The target, a probable glycine cleavage system H protein from Candidatus Methanomassiliicoccus intestinalis: MADGNEVRDDRYYSKTHEWILIEGDTAKIGMTDYAQEQMSELVYAELPAVGKKYQQGDLFGQVESIKTVAAVNCPADCEVMEINSEIMNDPLIINQSPYDKGWFAVVKIDKPDLSNLLNPEEYRKHIGL

The starting nanobody: QVQLVESGGGLVQAGGSLRLSCAASGYTDNIVVYGWFRQAPGKEREGVAAMNVGNGYTLYADSVKGRFTISRDKGKNTVYLQMDSLKPEDTATYYCAARVRQLGEFGVRHWGQGTQVTVSS

In silico complex, binder last:
């Protein structure tokens, strides 16, 4: 299980603790190790709709633990191509593997606005590392 | 609109058991999480147990793990909290809660009126 301090060097981050891993005109989106630790164990995850377009900052999903409910905000303008049905069936995957198995969606992107996102070092500073 | 009605509270001796029930009515097809919360006098309301309706996954607060069990009767839209090995510190008003998916944008949590559980030493 991740300890809340891991930051991967291959992706961008939002201030609201979403990550986006960009590979050409597609990307994966999920929530960070820091965010899953702050939530504790998750009981529910709601994912975006396949085929729907989202703008940066839009409500993209939700997660719920016994403590609280948190929004997952869209980190970049995109169109959802695929969702991770495994985390809907077992939300603890997000706690156990936030960067690998715990992805929320694969999306199509076009000229993403990276100016509102943090690189890994900026994100480390954002969460106090 | 969802309505939740708790029952089964009462007075019980330490070490005893109670089973709380929560009957859900109304637009129950949109409920995605059931939860039990409690509030003792002078304290903030705290989550005790939660269940994902779609897959039956459950979570418990550390203070009740191994003693409390949340379960559901799918046919009756009823969720239960079996409380075993009760302690005086479990004394509280217990609330049933349901998180409702509202039109796909975000969920809304609905609350019952609560049922009193008093555990005497």
């Amino acid at each position: 299980m991740a300890d809340g301090n891991e930051v991967r060097d291959d992706r961008y981050y939002s201030k609201t603790h979403e990550w986006i891993l960009i590979e050409g005109d597609t990307a994966k989106i999920g929530m960070t190790d820091y965010a899953q630790e702050q939530m504790s164990e998750l009981v529910y995850a709601e994912l975006p709709a396949v085929g729907k377009k989202y703008q940066q900052g839009d409500l993209f999903g939700q997660v719920e633990s016994i403590k609280t409910v948190a929004a997952v905000n869209c980190p970049a303008d995109c169109e959802v191509m695929e969702i991770n049905s495994e985390i809907m069936n077992d939300p603890l995957i997000i706690n156990q593997s936030p960067y690998d198995k715990g992805w929320f969606a694969v999306v199509k992107i076009d000229k993403p606005d990276l100016s509102n996102l943090l690189n890994p070092e900026e994100y480390r500073k954002h969460i106090g590392l | 609109q969802v309505q939740l009605v708790e029952s089964g509270g009462g007075l019980v001796q330490a070490g005893g058991s109670l089973r709380l029930s929560c009957a859900a009515s109304g637009y129950t097809d949109n409920i995605v999480v059931y939860g039990w919360f409690r509030q003792a006098p002078g304290k903030e309301r705290e989550g005790v147990a939660a269940m994902n309706v779609g897959n039956g996954y459950t979570l418990y607060a550390d203070s009740v793990k191994g003693r409390f069990t949340i379960s559901r009767d799918k046919g009756k839209n009823t969720v239960y909290l079996q409380m075993d090995s009760l302690k005086p510190e479990d004394t509280a008003t217990y609330y049933c809660a349901a998180r409702v998916r509202q039109l796909g944008e975000f969920g809304v949590r609905h609350w019952g009126q609560g049922t009193q559980v008093t555990v005497s030493s």

Numbering runs sequentially along each chain, not by an antibody scheme. The nanobody meets a patch combining hydrophobic target residues (V43, Y44, V69) with polar and acidic ones (E41, E46, Q62, E64). CDR1 rests against target Y44, CDR2 covers target V43, and CDR3 reaches target E46, Q62 and E64.

All structures and binding changes here are computed, not measured. Each trial makes replacements in the template, the best nanobody so far.

## Trial 1

What do N55S and L59W do in CDR2?

Result: Predicted binding is essentially unchanged, and the template stays. S55 keeps a backbone link to target N89 but loses the one to M88. The bulky W59 leaves target E41, L42 and V43 for I66 as the pose shifts. New contacts may simply offset lost ones.

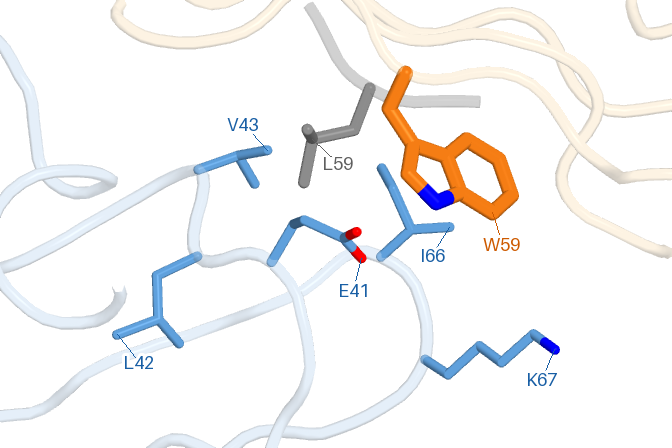
L59W near target E41, V43 and I66, with the old side chain gray, the new one orange and target residues blue. The close-ups each come from a single predicted structure, whose polar contacts are dashed; the description keeps to bonds found in a majority of the models.

## Trial 2

How do D29S in CDR1 and L59I in CDR2 fare?

Result: Predicted affinity increases, and both enter the template. Position 29 has no stable target contact either way. The pose shifts, and I59 lies against target V43, S65 and I66. A branched hydrocarbon plausibly suits this mostly nonpolar spot, though D29S may contribute.

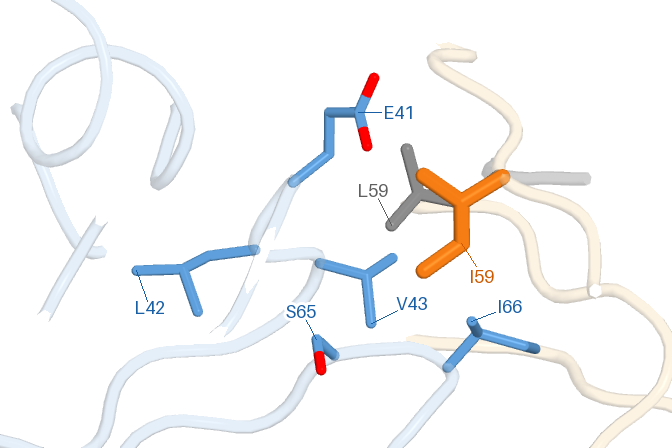
L59I beside target V43, S65 and I66.

## Trial 3

What follows from A50K in CDR2 and F106L in CDR3?

Result: The pair is predicted to boost binding and is carried forward. A50 only touched target V43, whereas the long, positive K50 reaches I66, forms a salt bridge with E64 and hydrogen-bonds to the S65 backbone. L106 keeps target Q62 and trades E46, L59 and G61 for A71. The charge pairing is an appealing explanation, but neither replacement is tested alone.

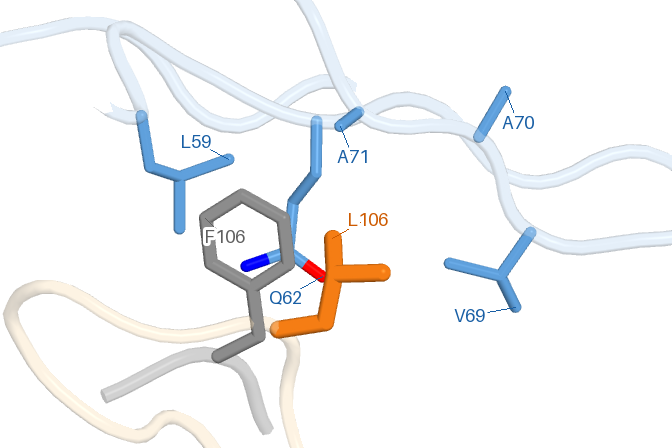
F106L near target Q62 and A71, with the old binder laid onto the new pose.

## Trial 4

What happens with V32D in CDR1 and L106I in CDR3?

Result: Computed binding goes down, so the template stands. D32 stays against target Y44 and adds a hydrogen bond to it. I106 leaves target A71 for the contacts phenylalanine had. Placing a carboxylate near an acidic surface may cost more than the hydrogen bond returns.

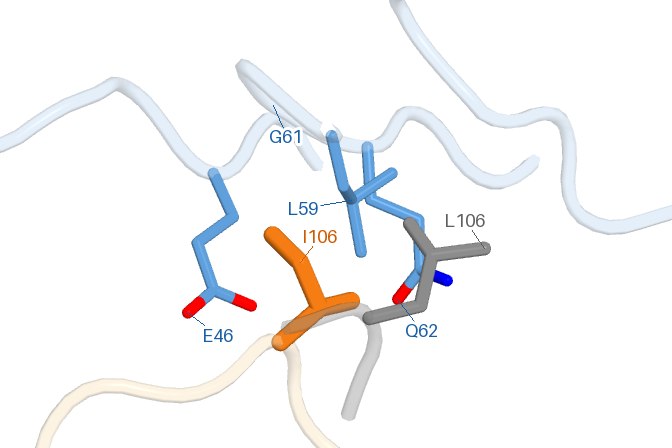
L106I near target E46, L59 and Q62, with the old binder laid onto the new pose.

## Trial 5

What about N52W in CDR2 with L106V?

Result: A large predicted loss rules the pair out. N52 hydrogen-bonded to the target V43 backbone. W52 gives that up while spreading across V43, Y44, M88, N89 and P91. V106 retains target Q62 and A71 and adds L59 and V69. Wider contact apparently cannot replace a well-placed polar bond.

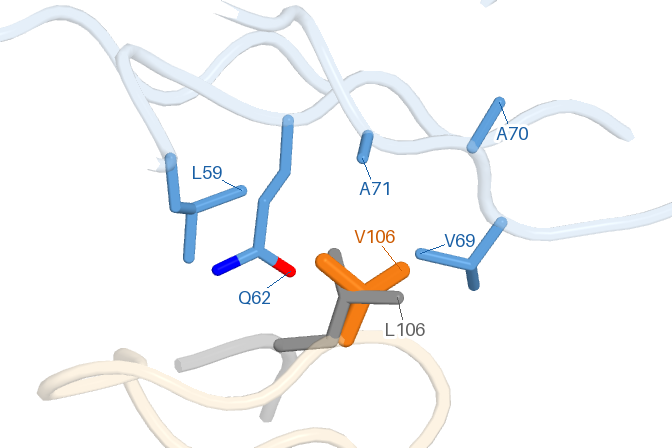
L106V among target L59, Q62, V69 and A71.

## Trial 6

How does the template respond to I59E and, in CDR3, R109K?

Result: Predicted affinity decreases sharply, and neither is kept. E59 loses target S65 and I66 and sits near the like charge of E41, which probably repels it. K109 only grazes target E64, where arginine formed a salt bridge.

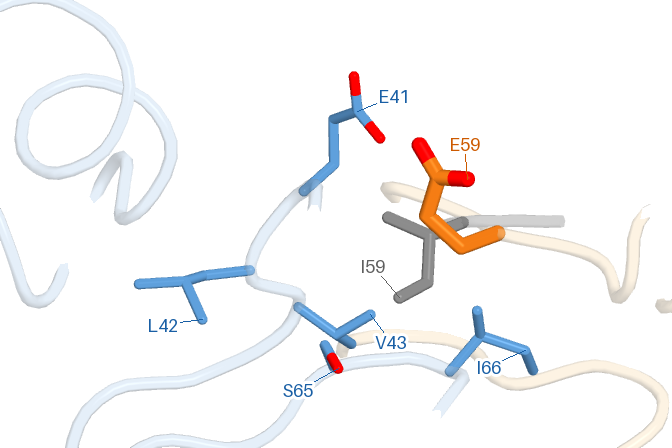
I59E near target E41 and V43.

## Trial 7

What is the effect of K50A with R101L in CDR3?

Result: Predicted binding is reduced, leaving the template as it is. Returning to A50 removes the salt bridge to target E64 and the bond to the S65 backbone. L101 scarcely reaches target E46, the arginine's salt-bridge partner. Either lost charge pair could account for the drop.

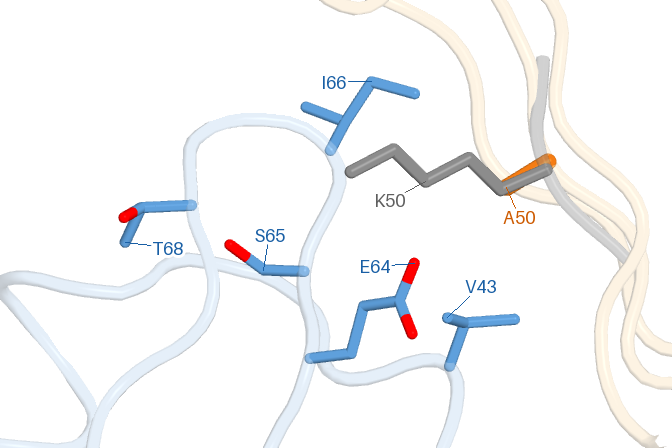
K50A near target V43, E64 and S65.

## Trial 8

What do V33E in CDR1 and I59K bring?

Result: Computed binding falls steeply, and the pair is discarded. V33 lay against target V43, Y44 and E64, and I59 against the patch around V43 and I66. Charges may be poorly tolerated at these spots, but the new pose is too uncertain for its contacts to explain anything.

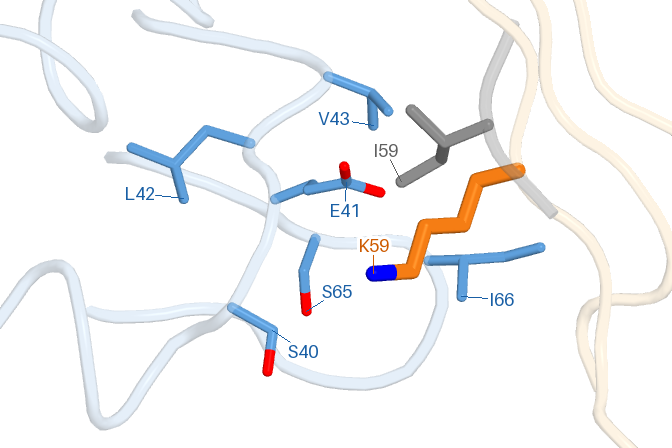
I59K with target E41, V43 and I66.

## Trial 9

How do V33R and L106T fare?

Result: They are predicted to diminish binding greatly and are dropped. R33 forms a salt bridge with target E64 but leaves Y44, and the nanobody's R109 loses its own bridge to E64. T106 exchanges packing against target Q62 and A71 for a backbone bond to E46. Lost nonpolar contact may outweigh the new bonds.

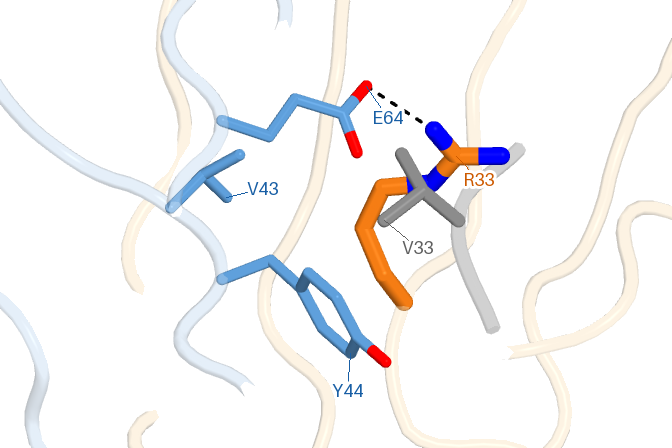
V33R beside target V43, Y44 and E64.

## Trial 10

What happens with V33I and K50N?

Result: Predicted binding is much reduced, so the template holds. I33 touches the same target residues as valine. The short, neutral N50 reaches only target I66, losing the bonds to E64 and S65. That points toward position 50, though crowding by isoleucine cannot be excluded.

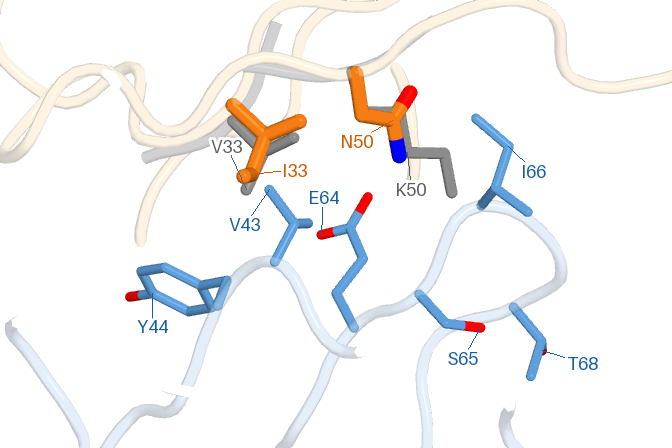
K50N and V33I near target Y44, E64 and I66.

## Trial 11

What comes of K50Q with R99K in CDR3?

Result: This is a predicted loss, and neither is adopted. Q50 hydrogen-bonds to target E64 and the I66 backbone but cannot form a salt bridge. K99 preserves the arginine's bonds to target Q62 and E64 while losing V69. Neutral hydrogen bonds seem an incomplete substitute for lysine at 50.

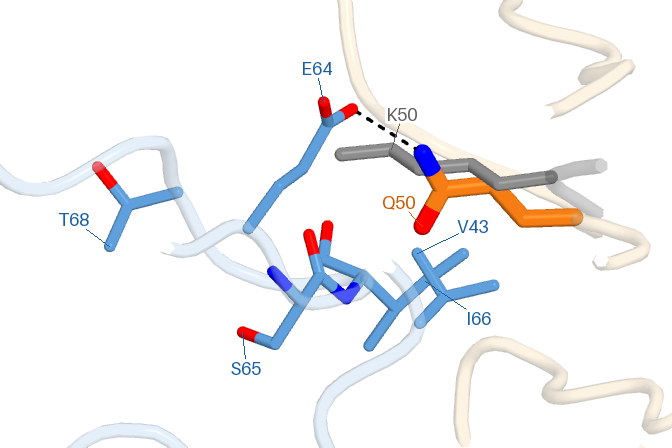
K50Q near target V43, E64 and I66.

## Trial 12

How do N55V and I59R affect the interface?

Result: Predicted affinity decreases greatly, and the template remains. V55 touches target D90 but loses the hydrogen bond to the N89 backbone. R59 gains a salt bridge with target E41 while leaving S65 and I66. With glutamate and lysine also in losing pairs, position 59 appears to disfavor either charge.

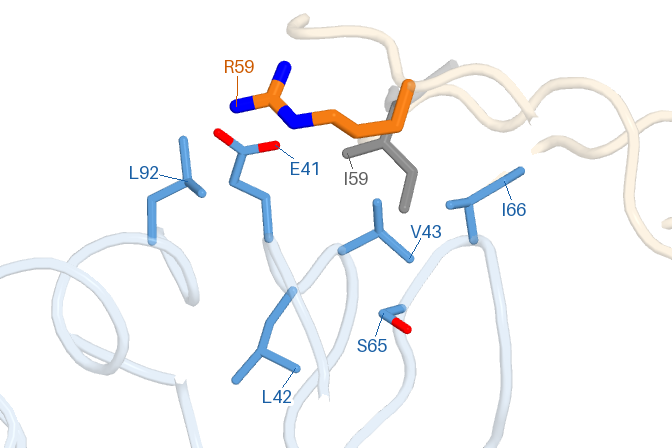
I59R near target E41, V43 and L92.

## Trial 13

What do V33N and N55L do together?

Result: Computed binding goes down, and both are set aside. N33 hydrogen-bonds to target E64 but no longer touches Y44. L55, like valine, trades the bond to target N89 for contact with D90. Each side chain may be mismatched, one too polar and the other unable to hydrogen-bond.

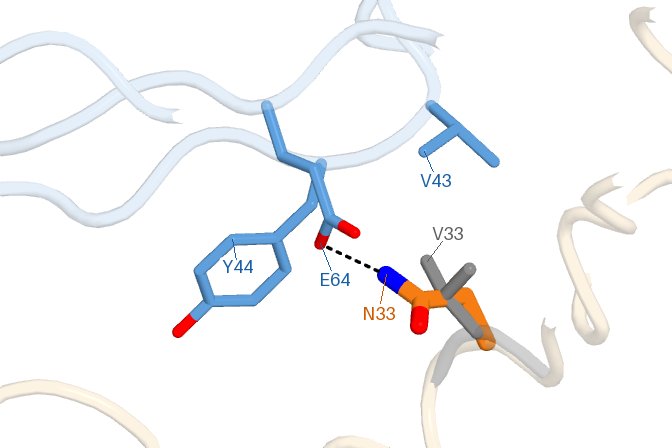
V33N near target V43, Y44 and E64, with the old binder laid onto the new pose.

## Trial 14

What about I59T with L106D?

Result: Predicted binding is reduced, and the template is retained. The smaller T59 keeps target V43 and I66 but loses E41, L42 and S65. D106 gives up target Q62 and A71 and touches only the target's L59. Both positions probably miss their hydrocarbon bulk.

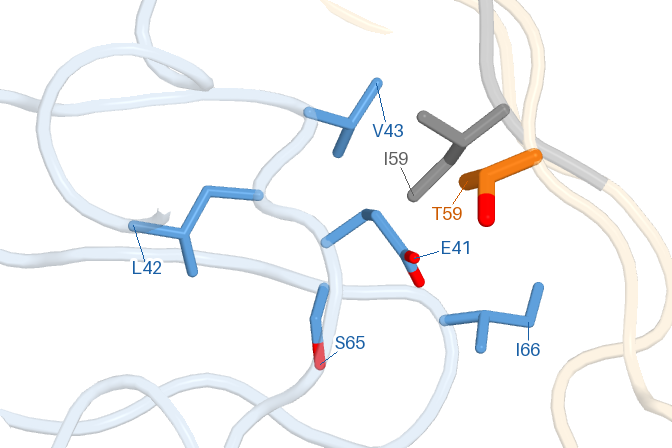
I59T beside target V43 and I66.

## Trial 15

What follows from L103E and R109L, both in CDR3?

Result: A predicted gain makes this the new template. L103 had no stable target contact, and E103 merely brushes target K52. L109 gives up the salt bridge to target E64, which the nanobody's K50 and R99 still engage. That bridge seems dispensable, but the contacts do not explain the improvement.

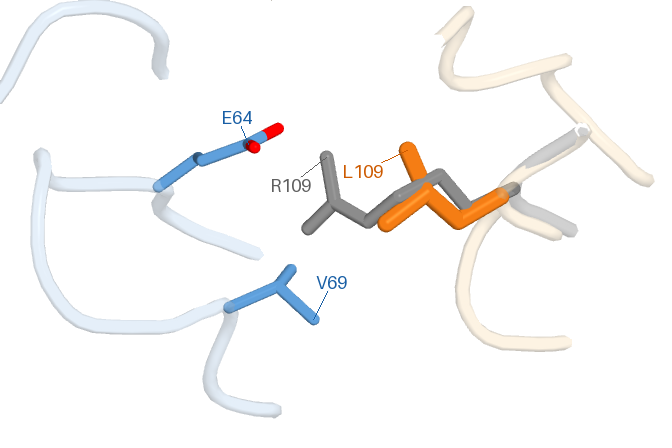
R109L with target E64 and V69.

## What the target wants

The best design comes from trial 15 and carries D29S, A50K, L59I, L103E, F106L and R109L. Its modelled interface is confident, and its predicted binding is far better than at the start.

Final sequence: QVQLVESGGGLVQAGGSLRLSCAASGYTSNIVVYGWFRQAPGKEREGVAKMNVGNGYTIYADSVKGRFTISRDKGKNTVYLQMDSLKPEDTATYYCAARVRQEGELGVLHWGQGTQVTVSS

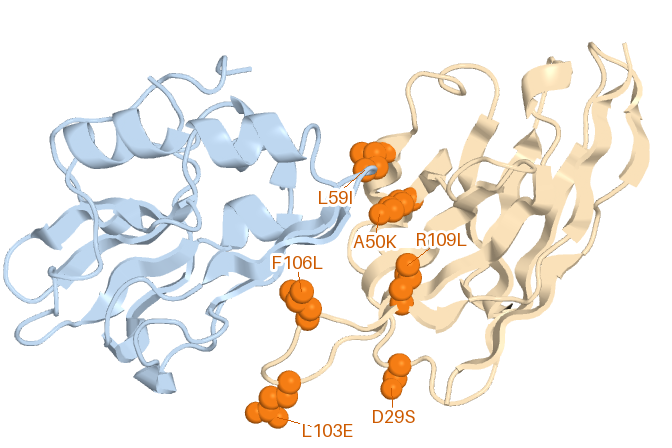
The whole final complex, with the target pale blue, the binder pale orange and side chains that differ from the start as orange spheres.

Because replacements came in pairs, each preference is an inference. The predictions favor positive side chains that reach the target's acids: K50 and R99 at E64, and R101 at E46. They favor modest hydrophobic residues around these: V32 and V33 against target Y44, I59 against V43 and I66, and L106 against Q62 and A71. Asparagines at 52 and 55 supply hydrogen bonds to the target backbone at V43, M88 and N89.

The predictions argue against charge at 33 or 59, acids at 32 or 106, tryptophan at 52, and a neutral residue at 50. They also warn against chasing every salt bridge: designs that add one at 33 or 59 lose predicted affinity, while the best design does without the one at 109.